# Mutating a minibinder against D-ribose pyranase

The target is D-ribose pyranase from Actinomycetes.

Target sequence: MKKSGILNARLSGALARLGHTDTVVIADCGLPIPHDVEVIDLALVFGVPRFIEVLDAVRDEIVVESVVAAHEAVSTPAGDWLDQRFDDVEHISHAELKERVRDASVVVRSGETTSYANVILQCGVPF

Starting binder sequence: SALVERIAAYIIEDVLDSYNPDEEYNAYVPREDADEFIALFRANGVEALEVRPDPDNPGQVIIRVRAQ

The predicted pose of the binder on its target:
């Protein structure tokens, strides 16, 4: 039995396959996802799991080199959640963020109902 | 409901603001709300191409959508 960390086997496997510069998207419940992108859907019901619960579990497992979020998130609770966790969040338009989701190695979908609670995490190296 | 309407509006805006109007997206919604979401999509210029069960979450459906 694992001592701690992510219990979901598919999520753990997806994170273990990530290489340098690969991206992971943590998404709110409403983000439309390009149909050919791998999705790990963690949503149970609206609001569960929260974005921050998924984000904290994932960021504890990977080396994060860069963080990208939408400008539109800045005036929402999602902007605050990201600022509390990262020093240098790059902001792009939500439209451009959606285009970059196409290139993600995996999208991890939460139940979060706060609009614009989406983040692109680019993997760094542990060495 | 008000929550469904708010989430649907978010999805609709995202689909309609796509750089490629032919791009197809998967929208994930509770199975019990699927008819309401589809009605809202169609009323607002979003085509529902396919509805299928979410294999990872039987309480949800996946609606494949595109801008009309």
């Amino acid at each position: 039995m694992k001592k701690s960390g992510i219990l979901n086997a598919r999520l753990s496997g997806a994170l273990a396959r990530l290489g340098h510069t690969d991206t992971v998207v943590i998404a709110d419940c409403g983000l439309p996802i390009p149909h050919d992108v791998e999705v790990i859907d963690l949503a149970l019901v609206f609001g569960v799991p929260r974005f921050i619960e998924v984000l904290d579990a994932v960021r504890d497992e990977i080396v994060v080199e860069s963080v990208v979020a939408a400008h539109e998130a800045v005036s929402t609770p999602a902007g605050d959640w990201l600022d509390q966790r990262f020093d240098d969040v790059e902001h792009i338009s939500h439209a451009e963020l959606k285009e970059r989701v196409r290139d993600a190695s995996v999208v991890v979908r939460s139940g979060e109902t706060t609009s614009y609670a989406n983040v692109i995490l680019q993997c760094g190296v542990p060495f | 409901s008000a929550l469904v309407e708010r989430i649907a509006a978010y999805i609709i805006e995202d689909v309609l603001d796509s750089y490629n109007p032919d791009e197809e997206y998967n929208a994930y919604v509770p199975r019990e709300d699927a008819d309401e979401f589809i009605a809202l999509f169609r009323a607002n210029g979003v085509e529902a191409l396919e509805v299928r069960p979410d294999p990872d979450n039987p309480g949800q459906v996946i609606i494949r959508v595109r801008a009309q």

All structures and binding outcomes here are computational predictions, and none has been measured.

1. The first mutant combines D17T and N26D. Binder D17, on helix 1, grazes target A95 and K98, while N26, on strand 1, pairs backbones with target I33 and rests against H35. Judged against the starting design, the pair improves predicted binding and is carried forward. D26 keeps those contacts and adds a hydrogen bond to H35, as does binder R64; T17 only brushes K98. The carboxylate may suit the histidine better, though either mutation could be responsible.

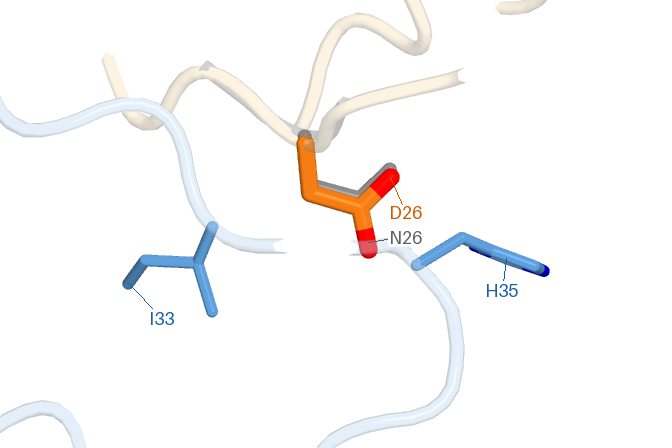
N26D beside target I33 and H35, with the old side chain gray, the new one orange and target residues blue. Dashes in these pictures mark polar contacts in a single prediction; the discussion ignores those that don't recur across predictions.

2. Next come Y28V and R52N. Binder Y28, on strand 1, lies against target I33, V39 and R109, and R52, on strand 2, skims H35. The predicted outcome is a loss of binding, so neither is kept. V28 retains its packing and backbone hydrogen bond with R109 but leaves I33 and V39. N52 makes no lasting contact, and binder D56 lets go of target D41. Valine is probably too short to replace the ring, although R52N may contribute.

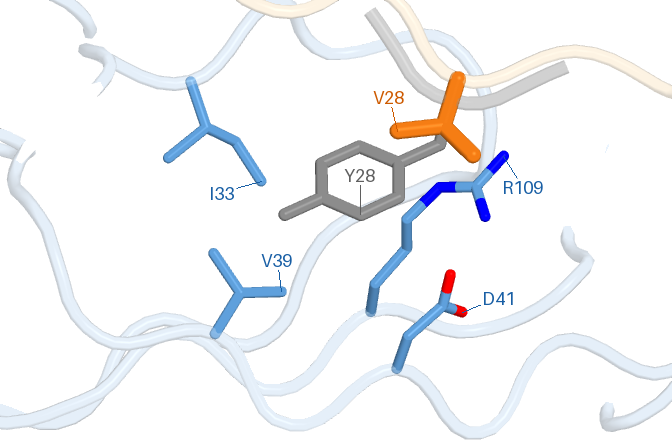
Y28V with target I33, V39, D41 and R109.

3. D26E and R52E alter two binder residues near target H35: D26 hydrogen-bonds to it, and R52 just reaches it. The pair is worth a look because it impairs modelled binding even though E26 makes the same contacts as D26. E52 has no stable partner. The contacts do not clearly explain the loss, and both mutations are dropped.

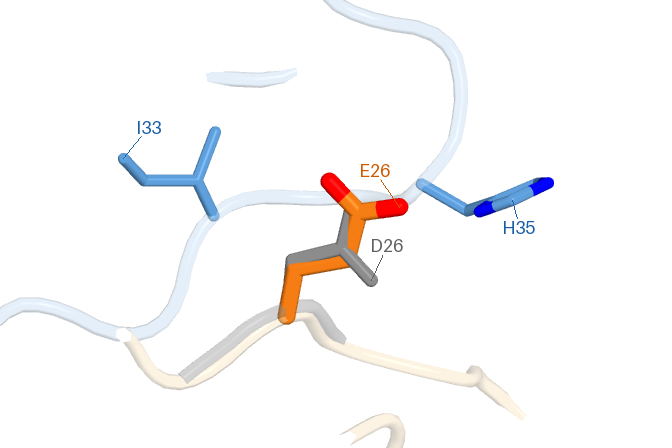
D26E with target I33 and H35.

4. I11L and V15I reshape binder helix 1, where I11 sits on target G30 and V15 on P32. When both are applied, binding is expected to weaken, so the original residues stay. Both contacts survive, and L11 also reaches P32. Perhaps this glycine and proline surface is sensitive to side-chain shape, but no lost contact accounts for the result.

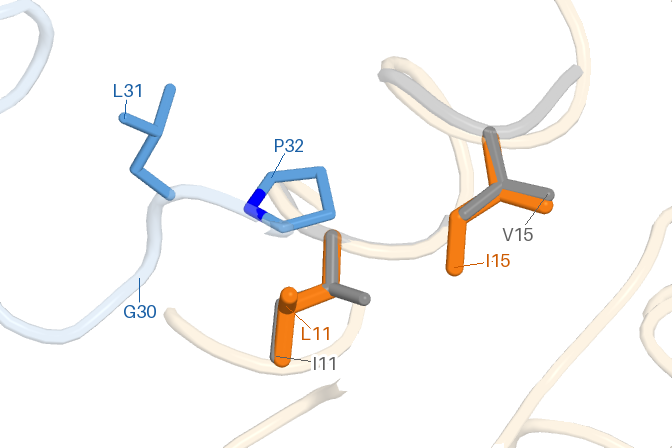
I11L and V15I with target G30, L31 and P32.

5. This mutant carries T17E and D26N. Binder T17 brushes target K98, while D26 bonds to H35 and the I33 backbone. The predicted call is reduced binding, and the pair is discarded. E17 only grazes A95 and K98, and N26 loses the H35 hydrogen bond. This nearly reverses mutant 1 and is consistent with a preference for aspartate at 26, though an acid at 17 could also be unfavorable.

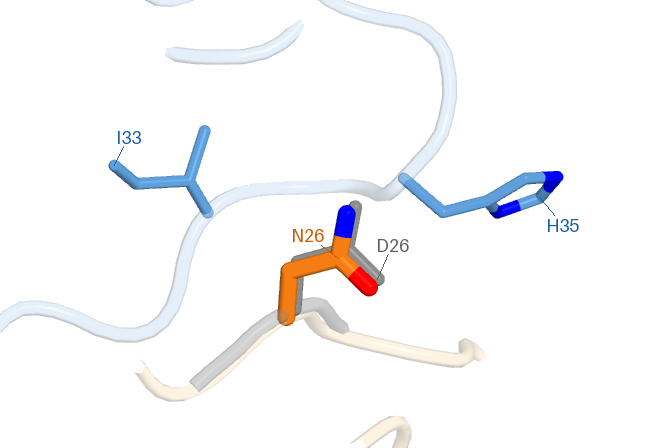
D26N with target I33 and H35.

6. E24D is paired with Q60W. Binder loop residue E24 shares a backbone hydrogen bond with target H35; Q60, on strand 3, bonds to D41, R109 and the A43 backbone. Against the best design so far, predicted binding is about the same, and neither is adopted. D24 keeps its bond. W60 lies across target A43, V45, F46 and R109 and bonds to the L44 backbone, so new packing may roughly repay the lost polar contacts.

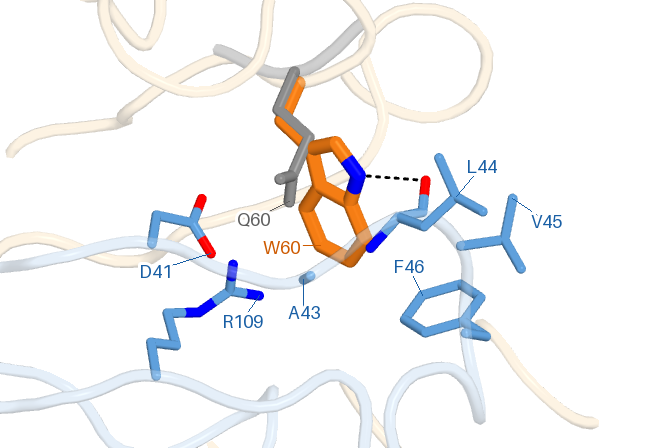
Q60W with target D41, A43, L44, V45, F46 and R109.

7. N57Q lengthens a binder loop residue that hydrogen-bonds to the backbone of target A43. The computed outcome is improved binding, making this the best design so far. Q57 bonds to the backbones of both D41 and A43 and nestles against them, while binder Q60 gives up its bond to D41. The extra methylene probably lets the amide reach more of the exposed main chain.

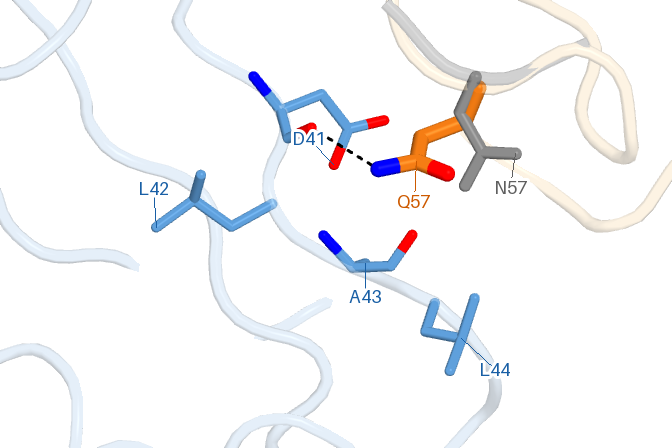
N57Q with target D41, L42, A43 and L44.

8. L3A trims a leucine near the start of binder helix 1 that leans on target F46 and T113. This small change deserves attention because it impairs predicted binding by itself, so L3 stays. A3 makes no lasting contact, and further along the helix binder I7 loses target T113 and binder Y10 loses S115. The leucine's hydrophobic bulk seems to help seat the helix.

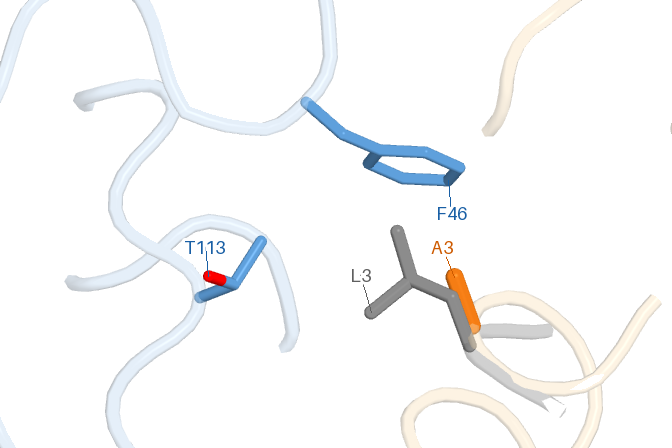
L3A with target F46 and T113.

9. R6K and Y25F come together. Binder R6, on helix 1, hydrogen-bonds to the backbone of target T113, and Y25, on strand 1, covers P32, I33 and P34. With both applied, modelled binding should persist about unchanged, and they are not carried forward. K6 and F25 reproduce those contacts, with some shifts elsewhere. Lysine can apparently serve as the donor, and the tyrosine hydroxyl looks dispensable.

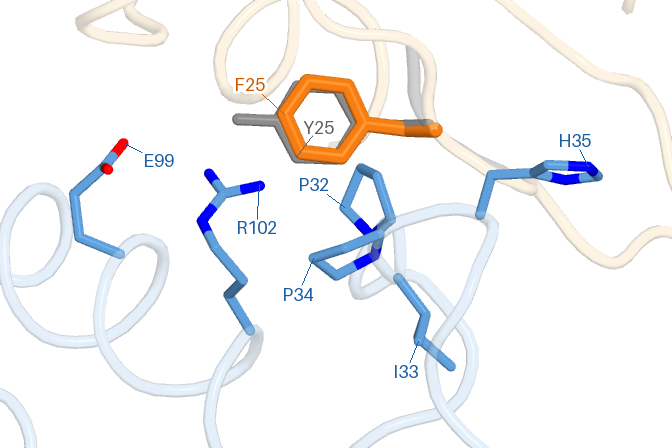
Y25F with target P32, I33, P34 and nearby residues.

10. Here the mutations are R6I and E24K. Binder R6 bonds to the target T113 backbone, while E24 now only skims P34 and H35. The prediction is reduced binding, and both are set aside. K24 rests on H35 and pairs backbones with it, but I6 has no stable contact, and binder L3 and I7 also lose T113. Isoleucine's side chain cannot donate a hydrogen bond, which may loosen the helix; the effect of E24K cannot be separated.

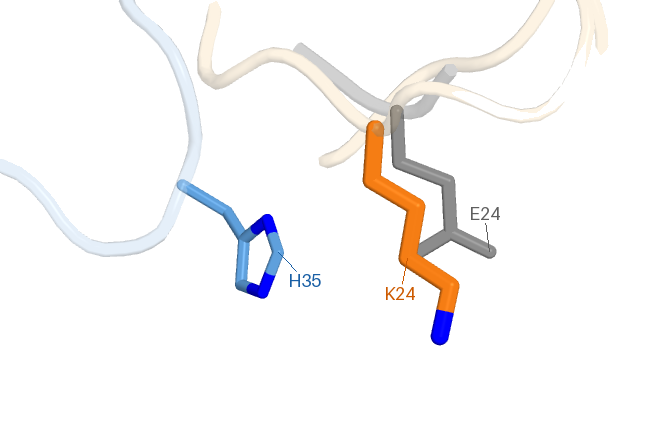
E24K with target H35.

11. I7Y puts an aromatic ring on binder helix 1, where isoleucine meets target F46 and T113. Compared with the best design so far, it diminishes predicted binding and is rejected. Y7 contacts target C29, G30 and F46 and hydrogen-bonds to R109 and the C29 backbone. However, binder L3 and R6 lose T113, and Y10 loses S115. The larger ring probably makes its contacts at its neighbors' expense.

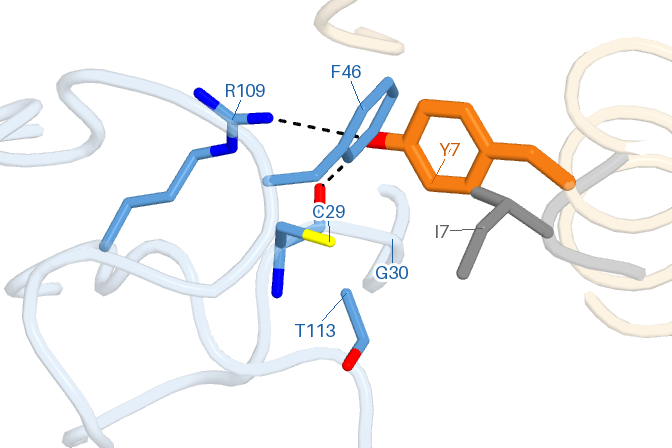
I7Y with target C29, G30, F46, R109 and T113.

12. L3A returns, now with E24D. Binder L3 lies against target F46 and T113, and E24 lightly touches P34 and H35. The outcome for modelled binding is a loss, and neither is retained. D24 forms a backbone hydrogen bond with H35, but A3 disengages, and binder Y10 loses target S115 and its bond to the Y116 backbone. Given mutant 8, the missing leucine is the likely cause.

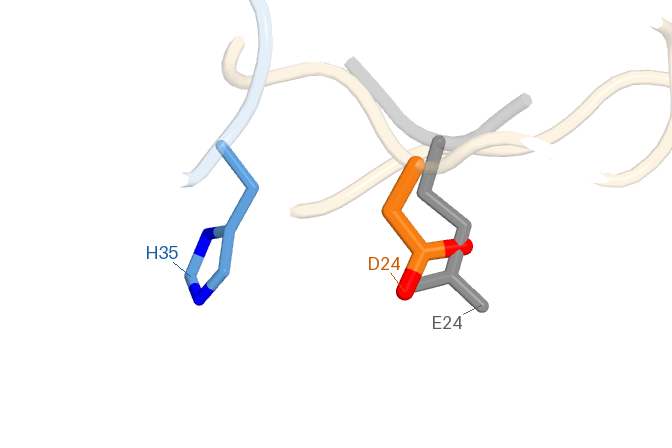
E24D with target H35.

13. Q57R replaces the binder glutamine that bonds to the backbones of target D41 and A43. It merits a look because it greatly impairs predicted binding despite placing a positive charge near an aspartate. R57 still touches both residues but loses the D41 backbone bond, and neighboring binder D56 comes away from D41 too. Arginine may be too long for this loop to sit closely, and Q57 stays.

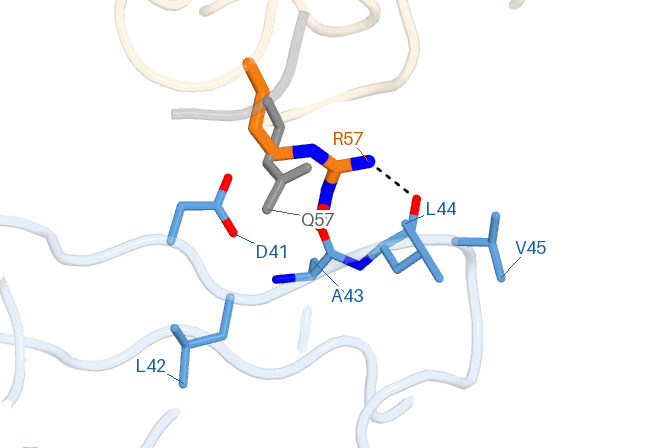
Q57R with target D41, L42, A43, L44 and V45.

14. D14N accompanies Y28F. Binder D14, on helix 1, touches target P32, hydrogen-bonds to H94 and forms a salt bridge with K98; Y28 currently rests on V39 and R109. When both are applied, binding is predicted to strengthen, and this becomes the best design so far. N14 keeps everything except the salt bridge, and F28 adds contact with target I33. Phenylalanine may fit this largely hydrophobic patch better, but neither mutation is tested alone.

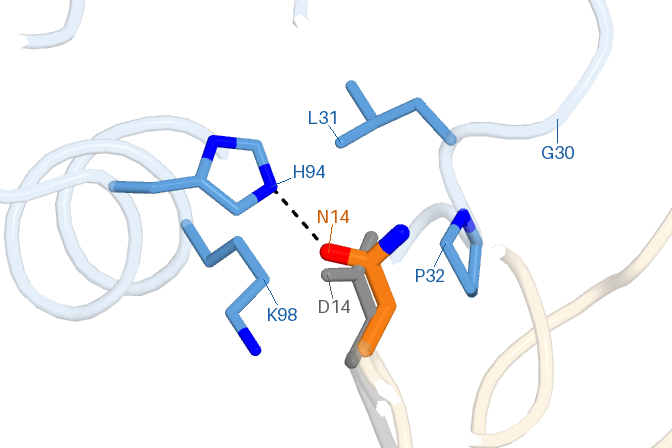
D14N with target G30, L31, P32, H94 and K98.

15. F28L and D56A follow. Binder F28 covers target I33, V39 and R109, while loop residue D56 forms a salt bridge with R10 and bonds to the D41 backbone. The predicted call is sharply reduced binding, so both are dropped. L28 keeps R109 but trades I33 and V39 for D41. A56 holds on to nothing, and binder Q57 stops packing against target A43. Losing the ring, the carboxylate or both could explain the fall.

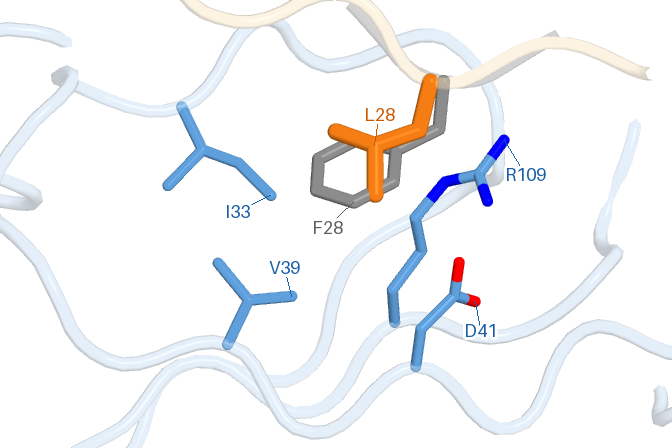
F28L with target I33, V39, D41 and R109.

16. This mutant joins E13R with D56N. Binder E13, on helix 1, grazes target K98 and Y116, and D56 engages R10 and D41. Judged against the best design so far, the pair greatly diminishes computed binding and is discarded. R13 gains a hydrogen bond to Y116. N56 replaces the R10 salt bridge with a hydrogen bond and loses D41. Together with mutant 15, this suggests that the charge at 56 matters, although neither isolates it.

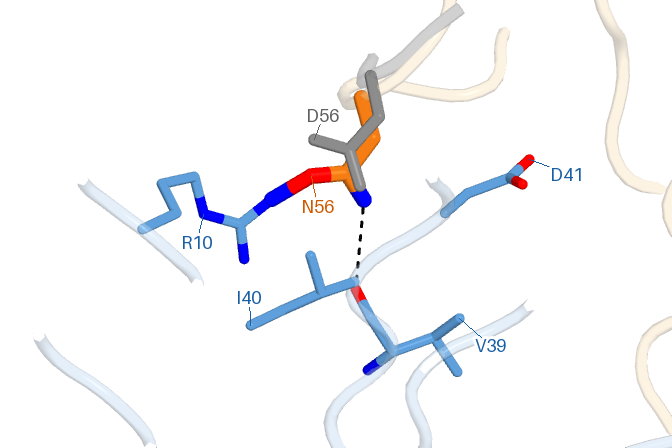
D56N with target R10, V39, I40 and D41.

17. R6F is combined with S18K. Binder R6 bonds to the target T113 backbone, and loop residue S18 just reaches K98 and E99. The predicted outcome is a large loss of binding, and neither is kept. F6 merely brushes T113 and S115, K18 lies against K98, and binder Y19 loses target E99. The missing donor and the meeting of two lysines are both plausible costs.

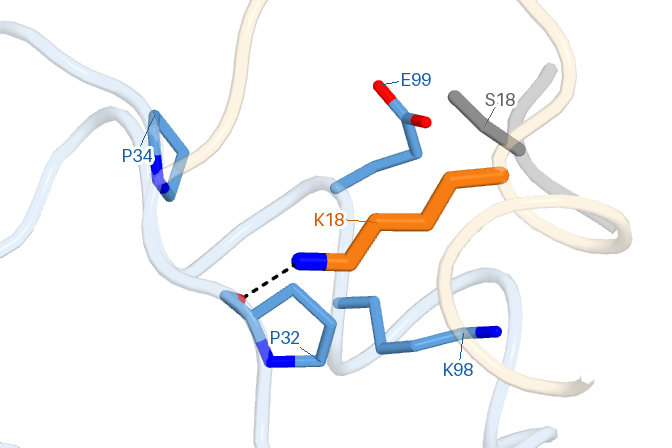
S18K with target P32, P34, K98 and E99.

18. R64S shortens a residue on binder strand 3 that rests against target H35. It is of interest because it hardly moves predicted binding, even though S64 makes no lasting target contact. The arginine's contact probably contributes little, but with no gain from the change, R64 stays.

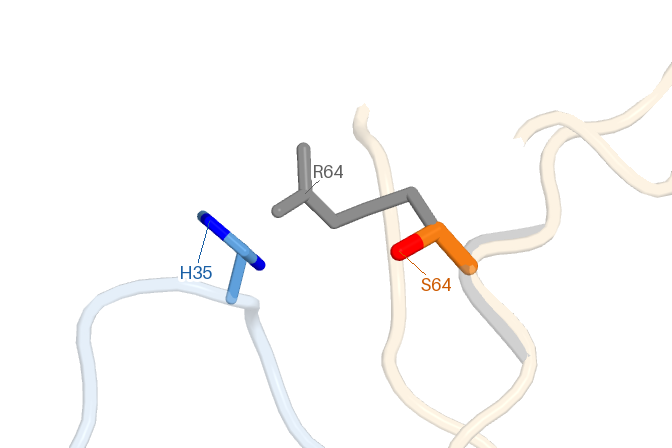
R64S with target H35.

The best design overall is mutant 14, which carries D14N, D17T, N26D, Y28F and N57Q. Its predicted binding is far better than that of the starting design, and its interface is modelled with confidence.

Final binder sequence: SALVERIAAYIIENVLTSYNPDEEYDAFVPREDADEFIALFRANGVEALEVRPDPDQPGQVIIRVRAQ

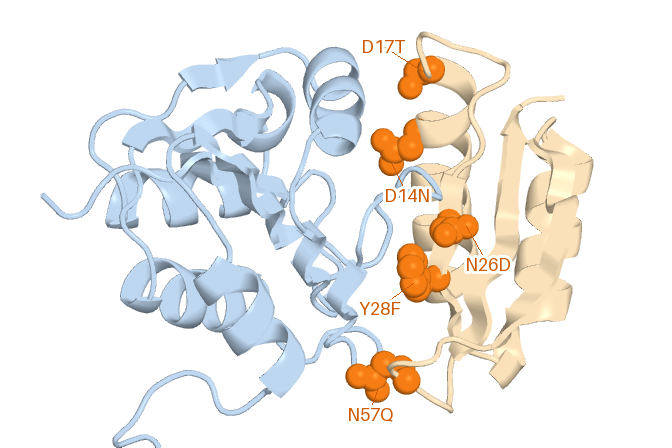
The final complex, with the target pale blue, the binder pale orange and the side chains that differ from the start as orange spheres.

On binder helix 1, the predictions favor aliphatic L3 and I7 against target F46, with I11 and V15 on target G30 and P32. Position 6 appears to need a long donor, arginine or lysine, for the target T113 backbone. Binder Y10, never varied, hydrogen-bonds to target D28, Y116 and N118, while neutral N14 and T17 are accommodated beside target K98.

On binder strand 1, they favor backbone pairing with target I33, aspartate at 26 beside target H35, and aromatic rings at 25 and 28 over the target's proline and aliphatic side chains. In the binder loop before strand 3, they favor aspartate at 56 for target R10 and glutamine at 57 for the D41 and A43 backbones. That glutamine is the only gain traced to a single mutation.

The predictions argue directly against alanine at binder position 3, tyrosine at 7 and especially arginine at 57. Paired mutations also caution against a hydrophobic residue at 6, lysine at 18, a smaller aliphatic residue at 28 or a neutral one at 56. Positions 60 and 64 appear more tolerant.